The starting design is a nanobody that sits with all three CDR loops against a mostly helical face of the bacterial CRISPR-associated endoribonuclease Cas2. Every structure and binding outcome here comes from computation, not measurement.

The target sequence: MPMTVVVTRDVADRYRGFLASVMPEVAPGVYVSPEVSRAVRERIWTVLSDWWATMPGGSVVMSWRDGTSAGGLGLAMLGTPPVELADLDGVLVVRRKASTPPVL

The starting nanobody: QVQLVESGGGLVQAGGSLRLSCAASGYTDSIFLVGWFRQAPGKEREGVAAMFTDLDEALYADSVKGRFTISRDKGKNTVYLQMDSLKPEDTATYYCAALLSRSRSGNSYQWGQGTQVTVSS

The two are predicted to dock like this:
Amino acid sequence: MPMTVVVTRDVADRYRGFLASVMPEVAPGVYVSPEVSRAVRERIWTVLSDWWATMPGGSVVMSWRDGTSAGGLGLAMLGTPPVELADLDGVLVVRRKASTPPVL
Amino acid sequence: QVQLVESGGGLVQAGGSLRLSCAASGYTDSIFLVGWFRQAPGKEREGVAAMFTDLDEALYADSVKGRFTISRDKGKNTVYLQMDSLKPEDTATYYCAALLSRSRSGNSYQWGQGTQVTVSS
């Protein structure tokens, strides 16, 4: 049974209100559910992404078990710097890329 | 704009059943998520059950799972909450709510005025 986790930080109140309506809030801004199907997870992310297009601010990270991704981790993010998942000698790690100016 | 009107609340003995209805009118094609919430006096409003309108999958709070069933009649723009094995702790004002168009700004939900459910021992 796959677990879905959403963590928010400094987002507009509508994000937290919506997430609380579809996932248990286990700590302020932290939402966890083993009952979210892939179809529901995708709808949740669609809502967050659509709002982000017009009301960005703060950050949102969603994670879930994904057997097709490195280390079995599905990951989606808004408002964080680009990150990559890397396999370092059998240990899955997260690497943060430095911000770069736009390429001309 | 969508208007939501709840009905079917009332007084019932513990162990009994009620069926709540929520009729939606207006721009009902814009409804993306519909559900039931409840608020007991002195407590925060909590989600009870919800459905995305393009899925047949329902979401339930742990406290009502196995006792409550949400359903929709697409042809009548009506959402139901069948409540079985009611307990005194289910006593609350029950609200129907709809999340409109995922492109809209400002609000998370449109709310009905609520219907009272009282479960006596």
């Amino acid at each position: 049974m796959p677990m879905t986790v959403v963590v928010t930080r400094d987002v507009a109140d509508r994000y937290r209100g919506f997430l609380a309506s579809v996932m248990p809030e286990v700590a302020p801004g932290v939402y966890v559910s083993p009952e979210v199907s892939r179809a529901v997870r995708e709808r949740i992310w669609t809502v967050l992404s659509d709002w982000w297009a017009t009301m960005p601010g703060g950050s949102v990270v969603m994670s879930w078990r994904d057997g097709t991704s490195a280390g079995g981790l599905g990951l989606a993010m808004l408002g964080t710097p680009p990150v990559e998942l890397a396999d370092l000698d059998g240990v899955l790690v997260v690497r943060r890329k430095a911000s770069t100016p736009p390429v001309l | 704009q969508v208007q939501l009107v709840e009905s079917g609340g009332g007084l019932v003995q513990a162990g009994g059943s009620l069926r709540l209805s929520c009729a939606a009118s207006g721009y009902t094609d814009s409804i993306f998520l519909v559900g039931w919430f409840r608020q007991a006096p002195g407590k925060e409003r909590e989600g009870v059950a919800a459905m995305f309108t393009d899925l047949d999958e329902a979401l339930y709070a742990d406290s009502v799972k196995g006792r409550f069933t949400i359903s929709r009649d697409k042809g009548k723009n009506t959402v139901y909450l069948q409540m079985d094995s009611l307990k005194p702790e289910d006593t609350a004002t029950y609200y129907c709510a709809a999340l409109l168009s995922r492109s809209r700004s400002g609000n998370s939900y449109q709310w009905g005025q609520g219907t009272q459910v009282t479960v006596s021992s």

Numbering runs sequentially along each chain, without an antibody scheme. The binder's Phe32, Leu33, Phe52, Leu55, Leu59 and Leu99 cover a largely hydrophobic patch that includes Cas2 Phe18, Val22, Val40, Ile44 and Val47. Binder Asp54 and Lys65 form salt bridges with Cas2 Arg43 and Glu35, respectively. Each candidate mutates the best nanobody so far, called the reference.

What happens when p.Phe32Leu, p.Leu33Val and p.Tyr109Leu come together? Phe32 rests on Cas2 Arg43 and Val47, Leu33 meets Cas2 Phe18, and Tyr109 hydrogen-bonds to Cas2 Ser21. Predicted binding is weaker, and the candidate cannot be placed reliably. Smaller side chains may leave gaps, though the blame cannot be divided.

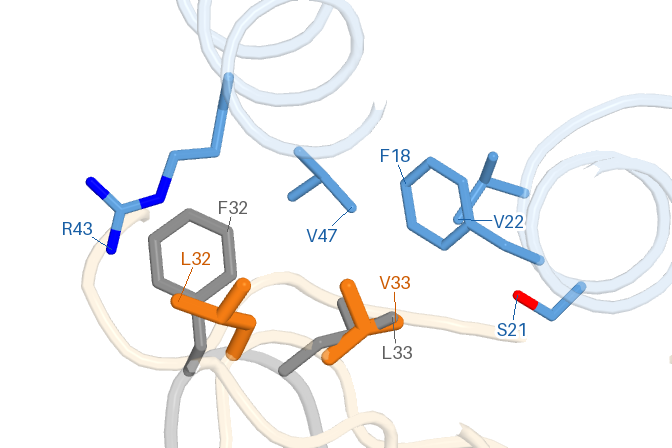
Mutations p.Leu33Val and p.Phe32Leu near Cas2 Phe18, Arg43 and Val47, with old side chains gray, new ones orange and target residues blue. These views use one predicted model apiece and draw its polar contacts as dashes; a bond that most other predictions lack is treated as absent in the text.

Does p.Ser105Asn matter, at a CDR3 position with no lasting target contact? The prediction is about level, so the reference stays. Asn105 gains a backbone hydrogen bond with Cas2 Arg14, apparently to little effect.

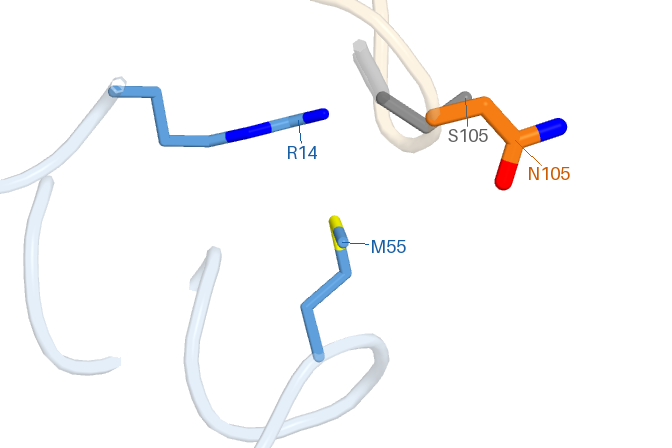
Mutation p.Ser105Asn beside Cas2 Arg14 and Met55.

How about p.Phe52Trp with p.Asn107Asp? Phe52 in CDR2 lies against Cas2 Arg43 and Ile44, while Asn107 in CDR3 grazes Cas2 Arg14. The pair comes out behind in the prediction, with no dependable pose. Tryptophan may be too bulky, but its effect is not isolated.

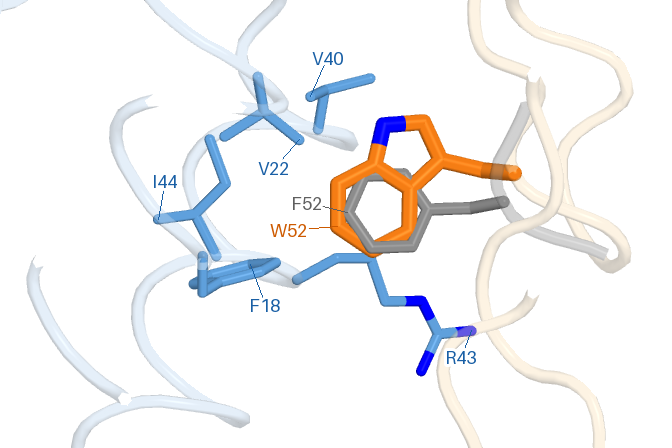
Mutation p.Phe52Trp among Cas2 Phe18, Arg43 and Ile44.

What does p.Tyr109Leu do alone, removing the CDR3 hydrogen bond to Cas2 Ser21? It weakens predicted binding and leaves the placement uncertain. Leucine has neither ring nor hydroxyl, and this reference seems to need one or both.

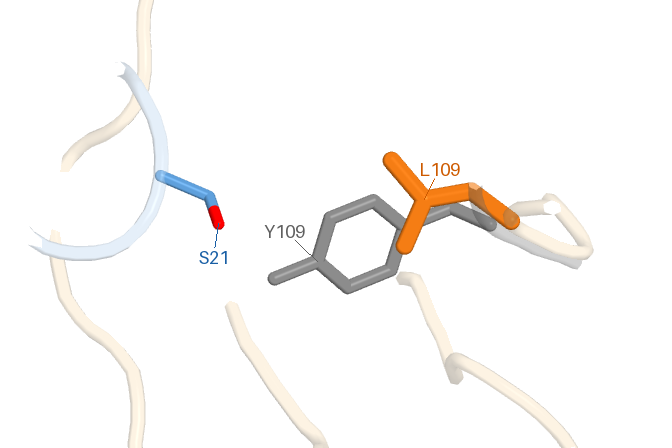
Mutation p.Tyr109Leu next to Cas2 Ser21.

Where do p.Leu55Ser, p.Glu57Leu and p.Arg102Val lead? In CDR2, Leu55 covers Cas2 Ala39, Val40 and Arg43, while Glu57 hydrogen-bonds to Cas2 Ser37 and touches its Val40. Arg102 in CDR3 has no regular partner. The candidate falls behind in the prediction, without a clear pose. Exchanging polar and nonpolar character plausibly costs both packing and a hydrogen bond.

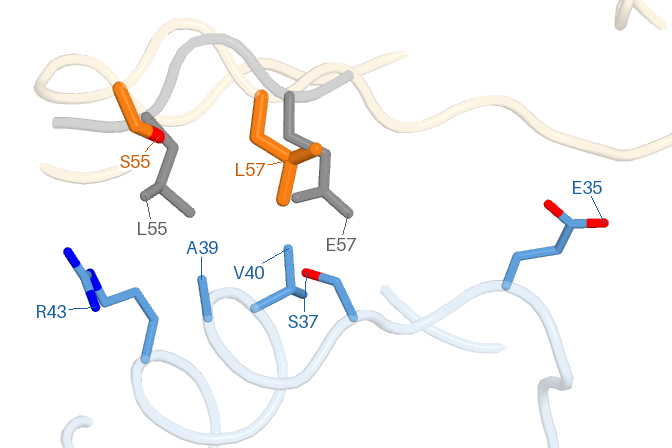
Mutations p.Glu57Leu and p.Leu55Ser, overlaid on the earlier pose, near Cas2 Ser37, Val40 and Arg43.

And p.Phe52Ile, which puts a branched chain where a ring meets Cas2 Arg43 and Ile44? Predicted binding is weaker, and the new contacts are uncertain. Isoleucine is hydrophobic too, so the site probably prefers phenylalanine's particular size and flat shape.

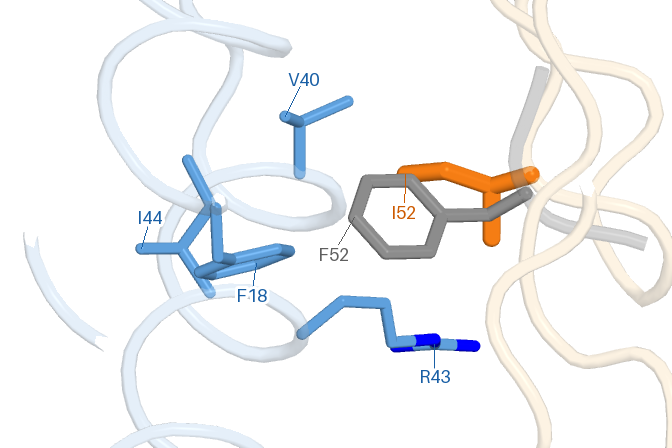
Mutation p.Phe52Ile, overlaid on the earlier pose, near Cas2 Phe18, Arg43 and Ile44.

What follows from p.Leu33Met, where CDR1 touches Cas2 Phe18? This candidate comes out ahead in the prediction and becomes the reference. Met33 keeps that contact and reaches Cas2 Val22, while binder Tyr109 now also meets Cas2 Phe18. The longer, flexible chain likely fills the hydrophobic space better.

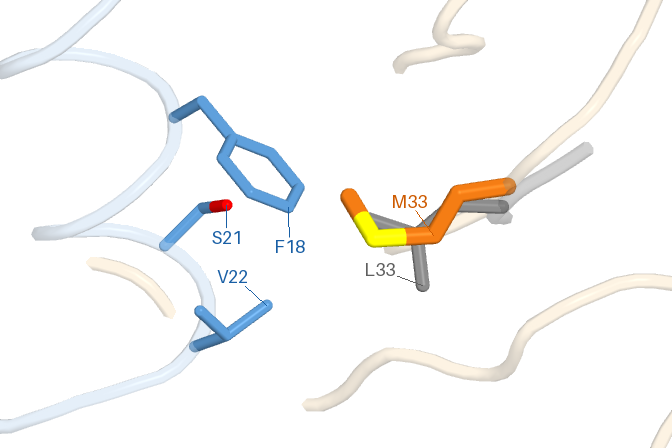
Mutation p.Leu33Met with Cas2 Phe18, Ser21 and Val22.

How does p.Ser108Tyr fare? This CDR3 serine touches Cas2 Arg14 in the starting model but has no consistent partner in the reference. Predicted binding is stronger, and the mutation is kept. Tyr108 lies against Cas2 Arg14 and Trp51, whose flat groups probably suit a broad aromatic ring.

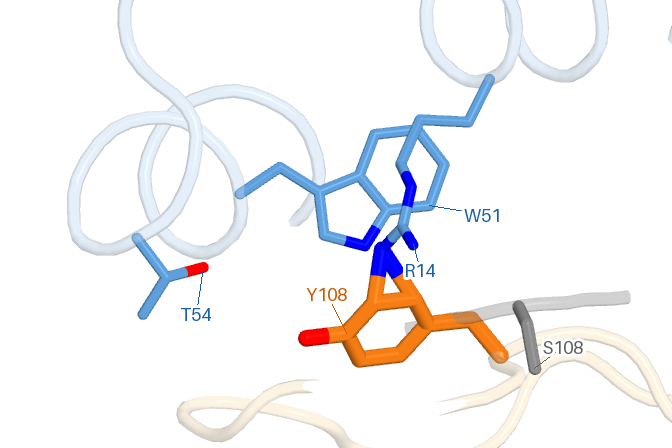
Mutation p.Ser108Tyr with Cas2 Arg14, Trp51 and Thr54.

What of p.Leu99Phe, p.Arg102Ser and p.Ser105Asn, all in CDR3? Leu99 contacts Cas2 Phe18, Val47 and Trp51, while the others hold nothing steadily. Predicted binding is essentially unchanged, and none is kept. Phe99 meets Cas2 Phe18 and Ser21, and binder Phe32 shifts from Cas2 Arg43 to its Phe18 and Trp51. Binder Leu55 loses Cas2 Ala39 and binder Gly106 loses Cas2 Arg14, so gains and losses may cancel.

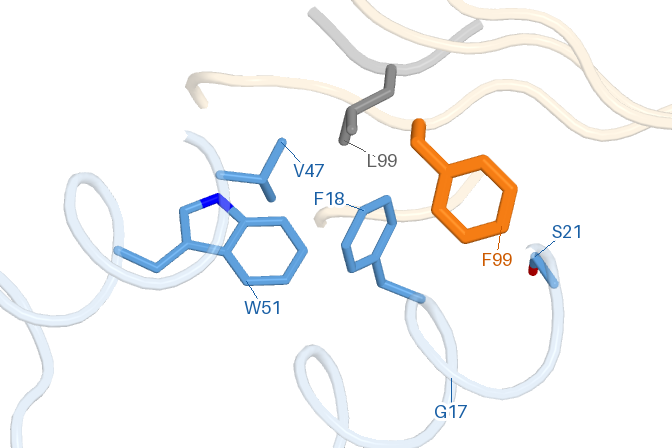
Mutation p.Leu99Phe among Cas2 Phe18, Ser21, Val47 and Trp51.

Which way do p.Ala50Met, p.Arg102Ser and p.Gly106Asp move things? Ala50 in CDR2 brushes Cas2 Ser21, Arg102 is unengaged, and Gly106 in CDR3 has a backbone hydrogen bond with Cas2 Arg14. They come out ahead in the prediction, and all carry forward. Met50 settles against Cas2 Ser21, Asp106 forms a salt bridge with Cas2 Arg14, and Ser102 stays free. Fuller packing and charge pairing could both contribute.

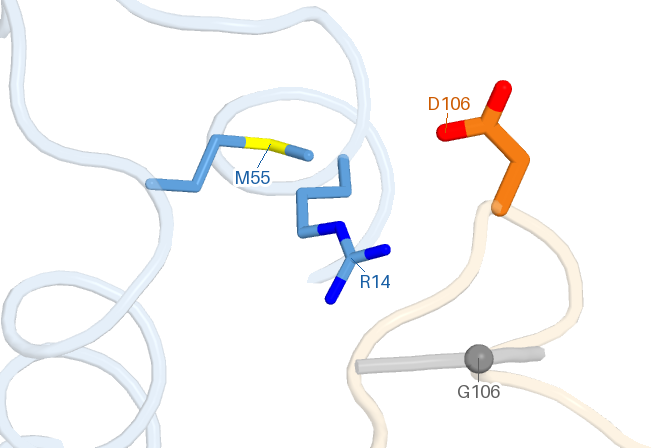
Mutation p.Gly106Asp near Cas2 Arg14 and Met55, with the old binder overlaid on the new pose.

What comes of p.Asp54Tyr, p.Leu55Gln and p.Ser105Tyr? Asp54 pairs with Cas2 Arg43, Leu55 covers Cas2 Ala39, Val40 and Arg43, and Ser105 now has a backbone hydrogen bond with Cas2 Arg14. Predicted binding is far weaker, with no trustworthy pose. Losing a salt bridge and its neighboring hydrophobic cover in CDR2 is a plausible cause.

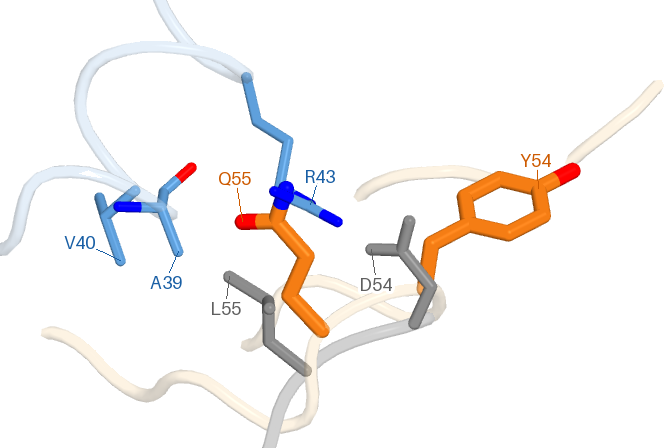
Mutations p.Asp54Tyr and p.Leu55Gln, overlaid on the earlier pose, near Cas2 Ala39, Val40 and Arg43.

What if p.Ala58Gly accompanies p.Leu99Phe? Ala58 in CDR2 has no stable target contact, and Leu99 still touches Cas2 Phe18, Val47 and Trp51. Stronger predicted binding makes this the reference. Gly58 stays free, Phe99 meets Cas2 Phe18 and Ser21, and binder Phe52 gains Cas2 Phe18, while binder Tyr109 loses its hydrogen bond. Aromatic clustering may help, but p.Leu99Phe also appears in the earlier level candidate, so glycine's flexibility or the changed background may matter.

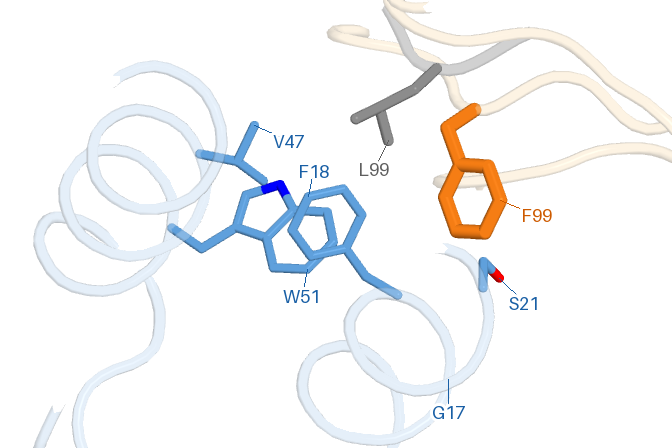
Mutation p.Leu99Phe beside Cas2 Gly17, Phe18, Ser21, Val47 and Trp51.

Does p.Asp56Glu register, lengthening a CDR2 acid that has no steady partner? The prediction hardly moves, and the reference stands. Glu56 is equally unengaged, which probably explains the tie, although binder Lys65 loses some packing against Cas2 Glu35.

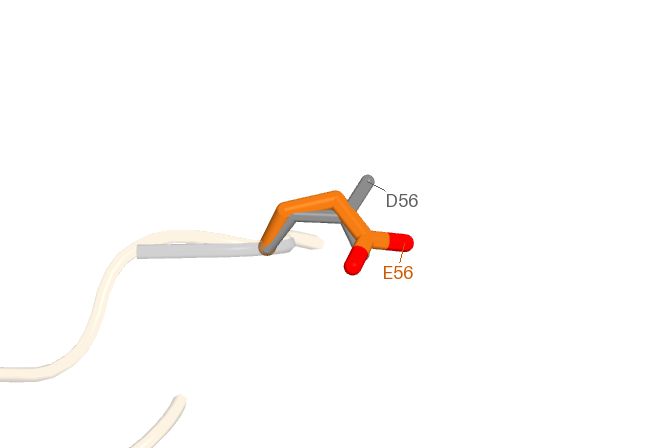
Mutation p.Asp56Glu, with no target residue near enough to draw.

How do p.Glu57Leu and p.Tyr108His play out? Glu57 contacts Cas2 Ser37 and Val40, and Tyr108 leans on Cas2 Arg14. The candidate lands far behind in the prediction, its placement unresolved. Leucine cannot replace glutamate's hydrogen bond, and histidine offers a smaller ring, so either could be responsible.

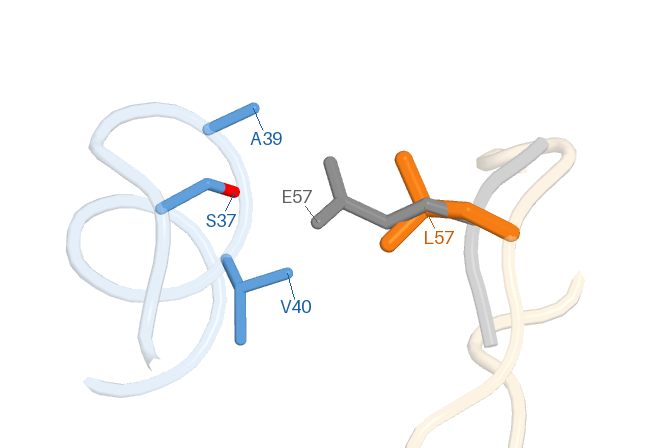
Mutation p.Glu57Leu near Cas2 Ser37, Ala39 and Val40.

What about p.Asp56Glu, p.Ser105Asn and p.Tyr109Ile? Ser105 has its backbone hydrogen bond with Cas2 Arg14, while Asp56 and now Tyr109 lack lasting target contacts. Predicted binding is stronger, and all three are kept. Asn105 preserves the bond and the others remain free, so the contacts do not explain the gain. Tyr109 may be replaceable now because its bond to Cas2 Ser21 is already gone.

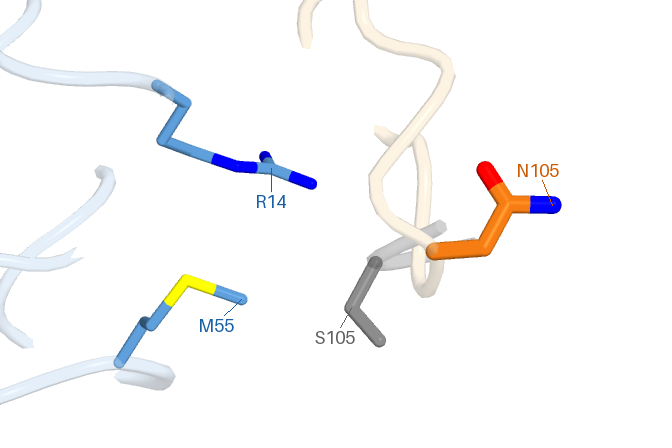
Mutation p.Ser105Asn with Cas2 Arg14 and Met55.

Where does p.Phe32Leu with p.Glu57Arg leave the design? Phe32 in CDR1 now spans Cas2 Phe18, Val47 and Trp51, and Glu57 still holds Cas2 Ser37 and Val40. The pair comes out far behind in the prediction, and no reliable pose emerges. Removing the ring may thin the aromatic packing, while arginine may be repelled by nearby Cas2 Arg43.

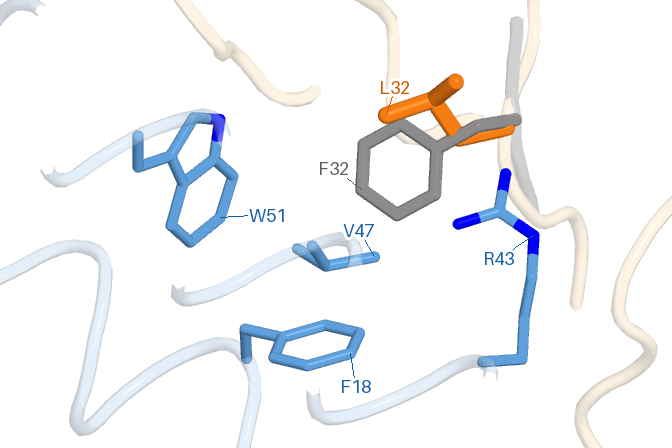
Mutation p.Phe32Leu, overlaid on the earlier pose, near Cas2 Phe18, Val47 and Trp51.

What results from p.Phe52Asp, p.Arg104Tyr and p.Tyr108Leu? Phe52 sits against Cas2 Phe18, Arg43 and Ile44, Arg104 in CDR3 skims Cas2 Arg14, and Tyr108 covers Cas2 Arg14 and Trp51. Predicted binding is much weaker, with contacts too uncertain to read. A charge in the hydrophobic patch is probably costly, and losing the Tyr108 ring may add to that.

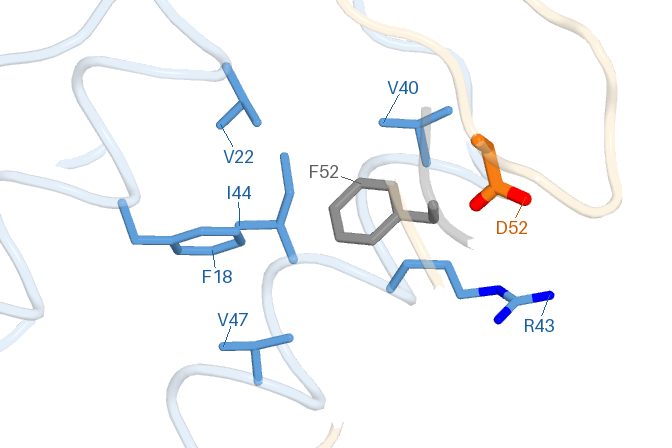
Mutation p.Phe52Asp among Cas2 Phe18, Val40, Arg43 and Ile44.

And how do p.Phe52Glu, p.Asp54Phe and p.Phe99Ser fare? Phe52 has those same partners, Asp54 pairs with Cas2 Arg43, and Phe99 touches Cas2 Phe18 and Ser21. This candidate trails far behind in the prediction and has no settled pose. It removes rings around Cas2 Phe18 along with a salt bridge, and any of these losses could matter.

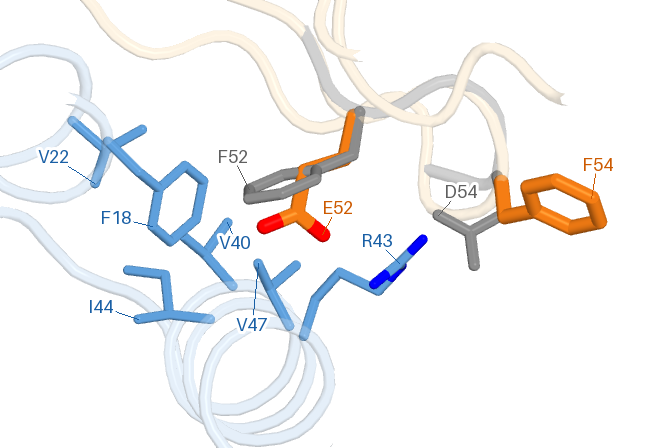
Mutations p.Phe52Glu and p.Asp54Phe, overlaid on the earlier pose, near Cas2 Phe18, Arg43 and Ile44.

The best design overall carries p.Leu33Met, p.Ala50Met, p.Asp56Glu, p.Ala58Gly, p.Leu99Phe, p.Arg102Ser, p.Ser105Asn, p.Gly106Asp, p.Ser108Tyr and p.Tyr109Ile. It comes out far ahead of the start in the prediction, with a confidently modelled interface.

Its sequence: QVQLVESGGGLVQAGGSLRLSCAASGYTDSIFMVGWFRQAPGKEREGVAMMFTDLEEGLYADSVKGRFTISRDKGKNTVYLQMDSLKPEDTATYYCAAFLSSSRNDNYIQWGQGTQVTVSS

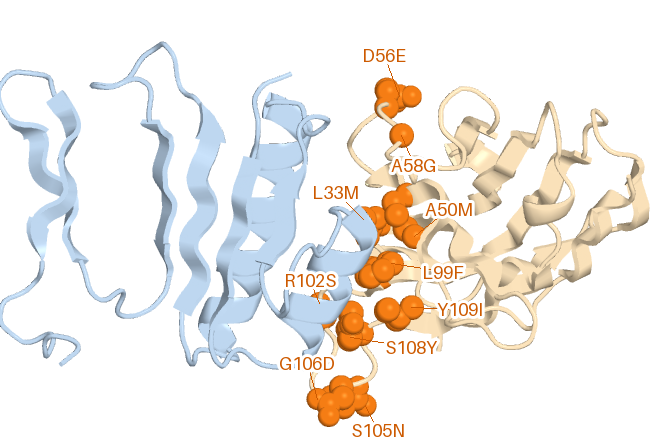
The whole final complex, with Cas2 pale blue, the binder pale orange and side chains that differ from the start as orange spheres.

The predictions favor a close hydrophobic fit around Cas2 Phe18, supplied by binder phenylalanines at 32 and 52, methionine at 33 and, less certainly, phenylalanine at 99. Binder Leu55 and Leu59 extend that cover over Cas2 Val40, binder Met50 meets Cas2 Ser21, and binder Tyr108 lays a ring against Cas2 Arg14 and Trp51. Only Met33 and Tyr108 show their benefit as single mutations.

Around this patch, the favored designs keep polar partners: binder Asp54 for Cas2 Arg43, Glu57 for Cas2 Ser37, Lys65 for Cas2 Glu35, and a backbone hydrogen bond between position 105 and Cas2 Arg14. The salt bridge from binder Asp106 is not among the final contacts, so it seems less dependable. The predictions argue against replacing binder Phe52, even with another hydrophobic residue, or removing Tyr109 while it still bonds to the target. They also disfavor combinations that shrink the binder's contacting rings, make position 55 polar, or remove the acids at 54 and 57.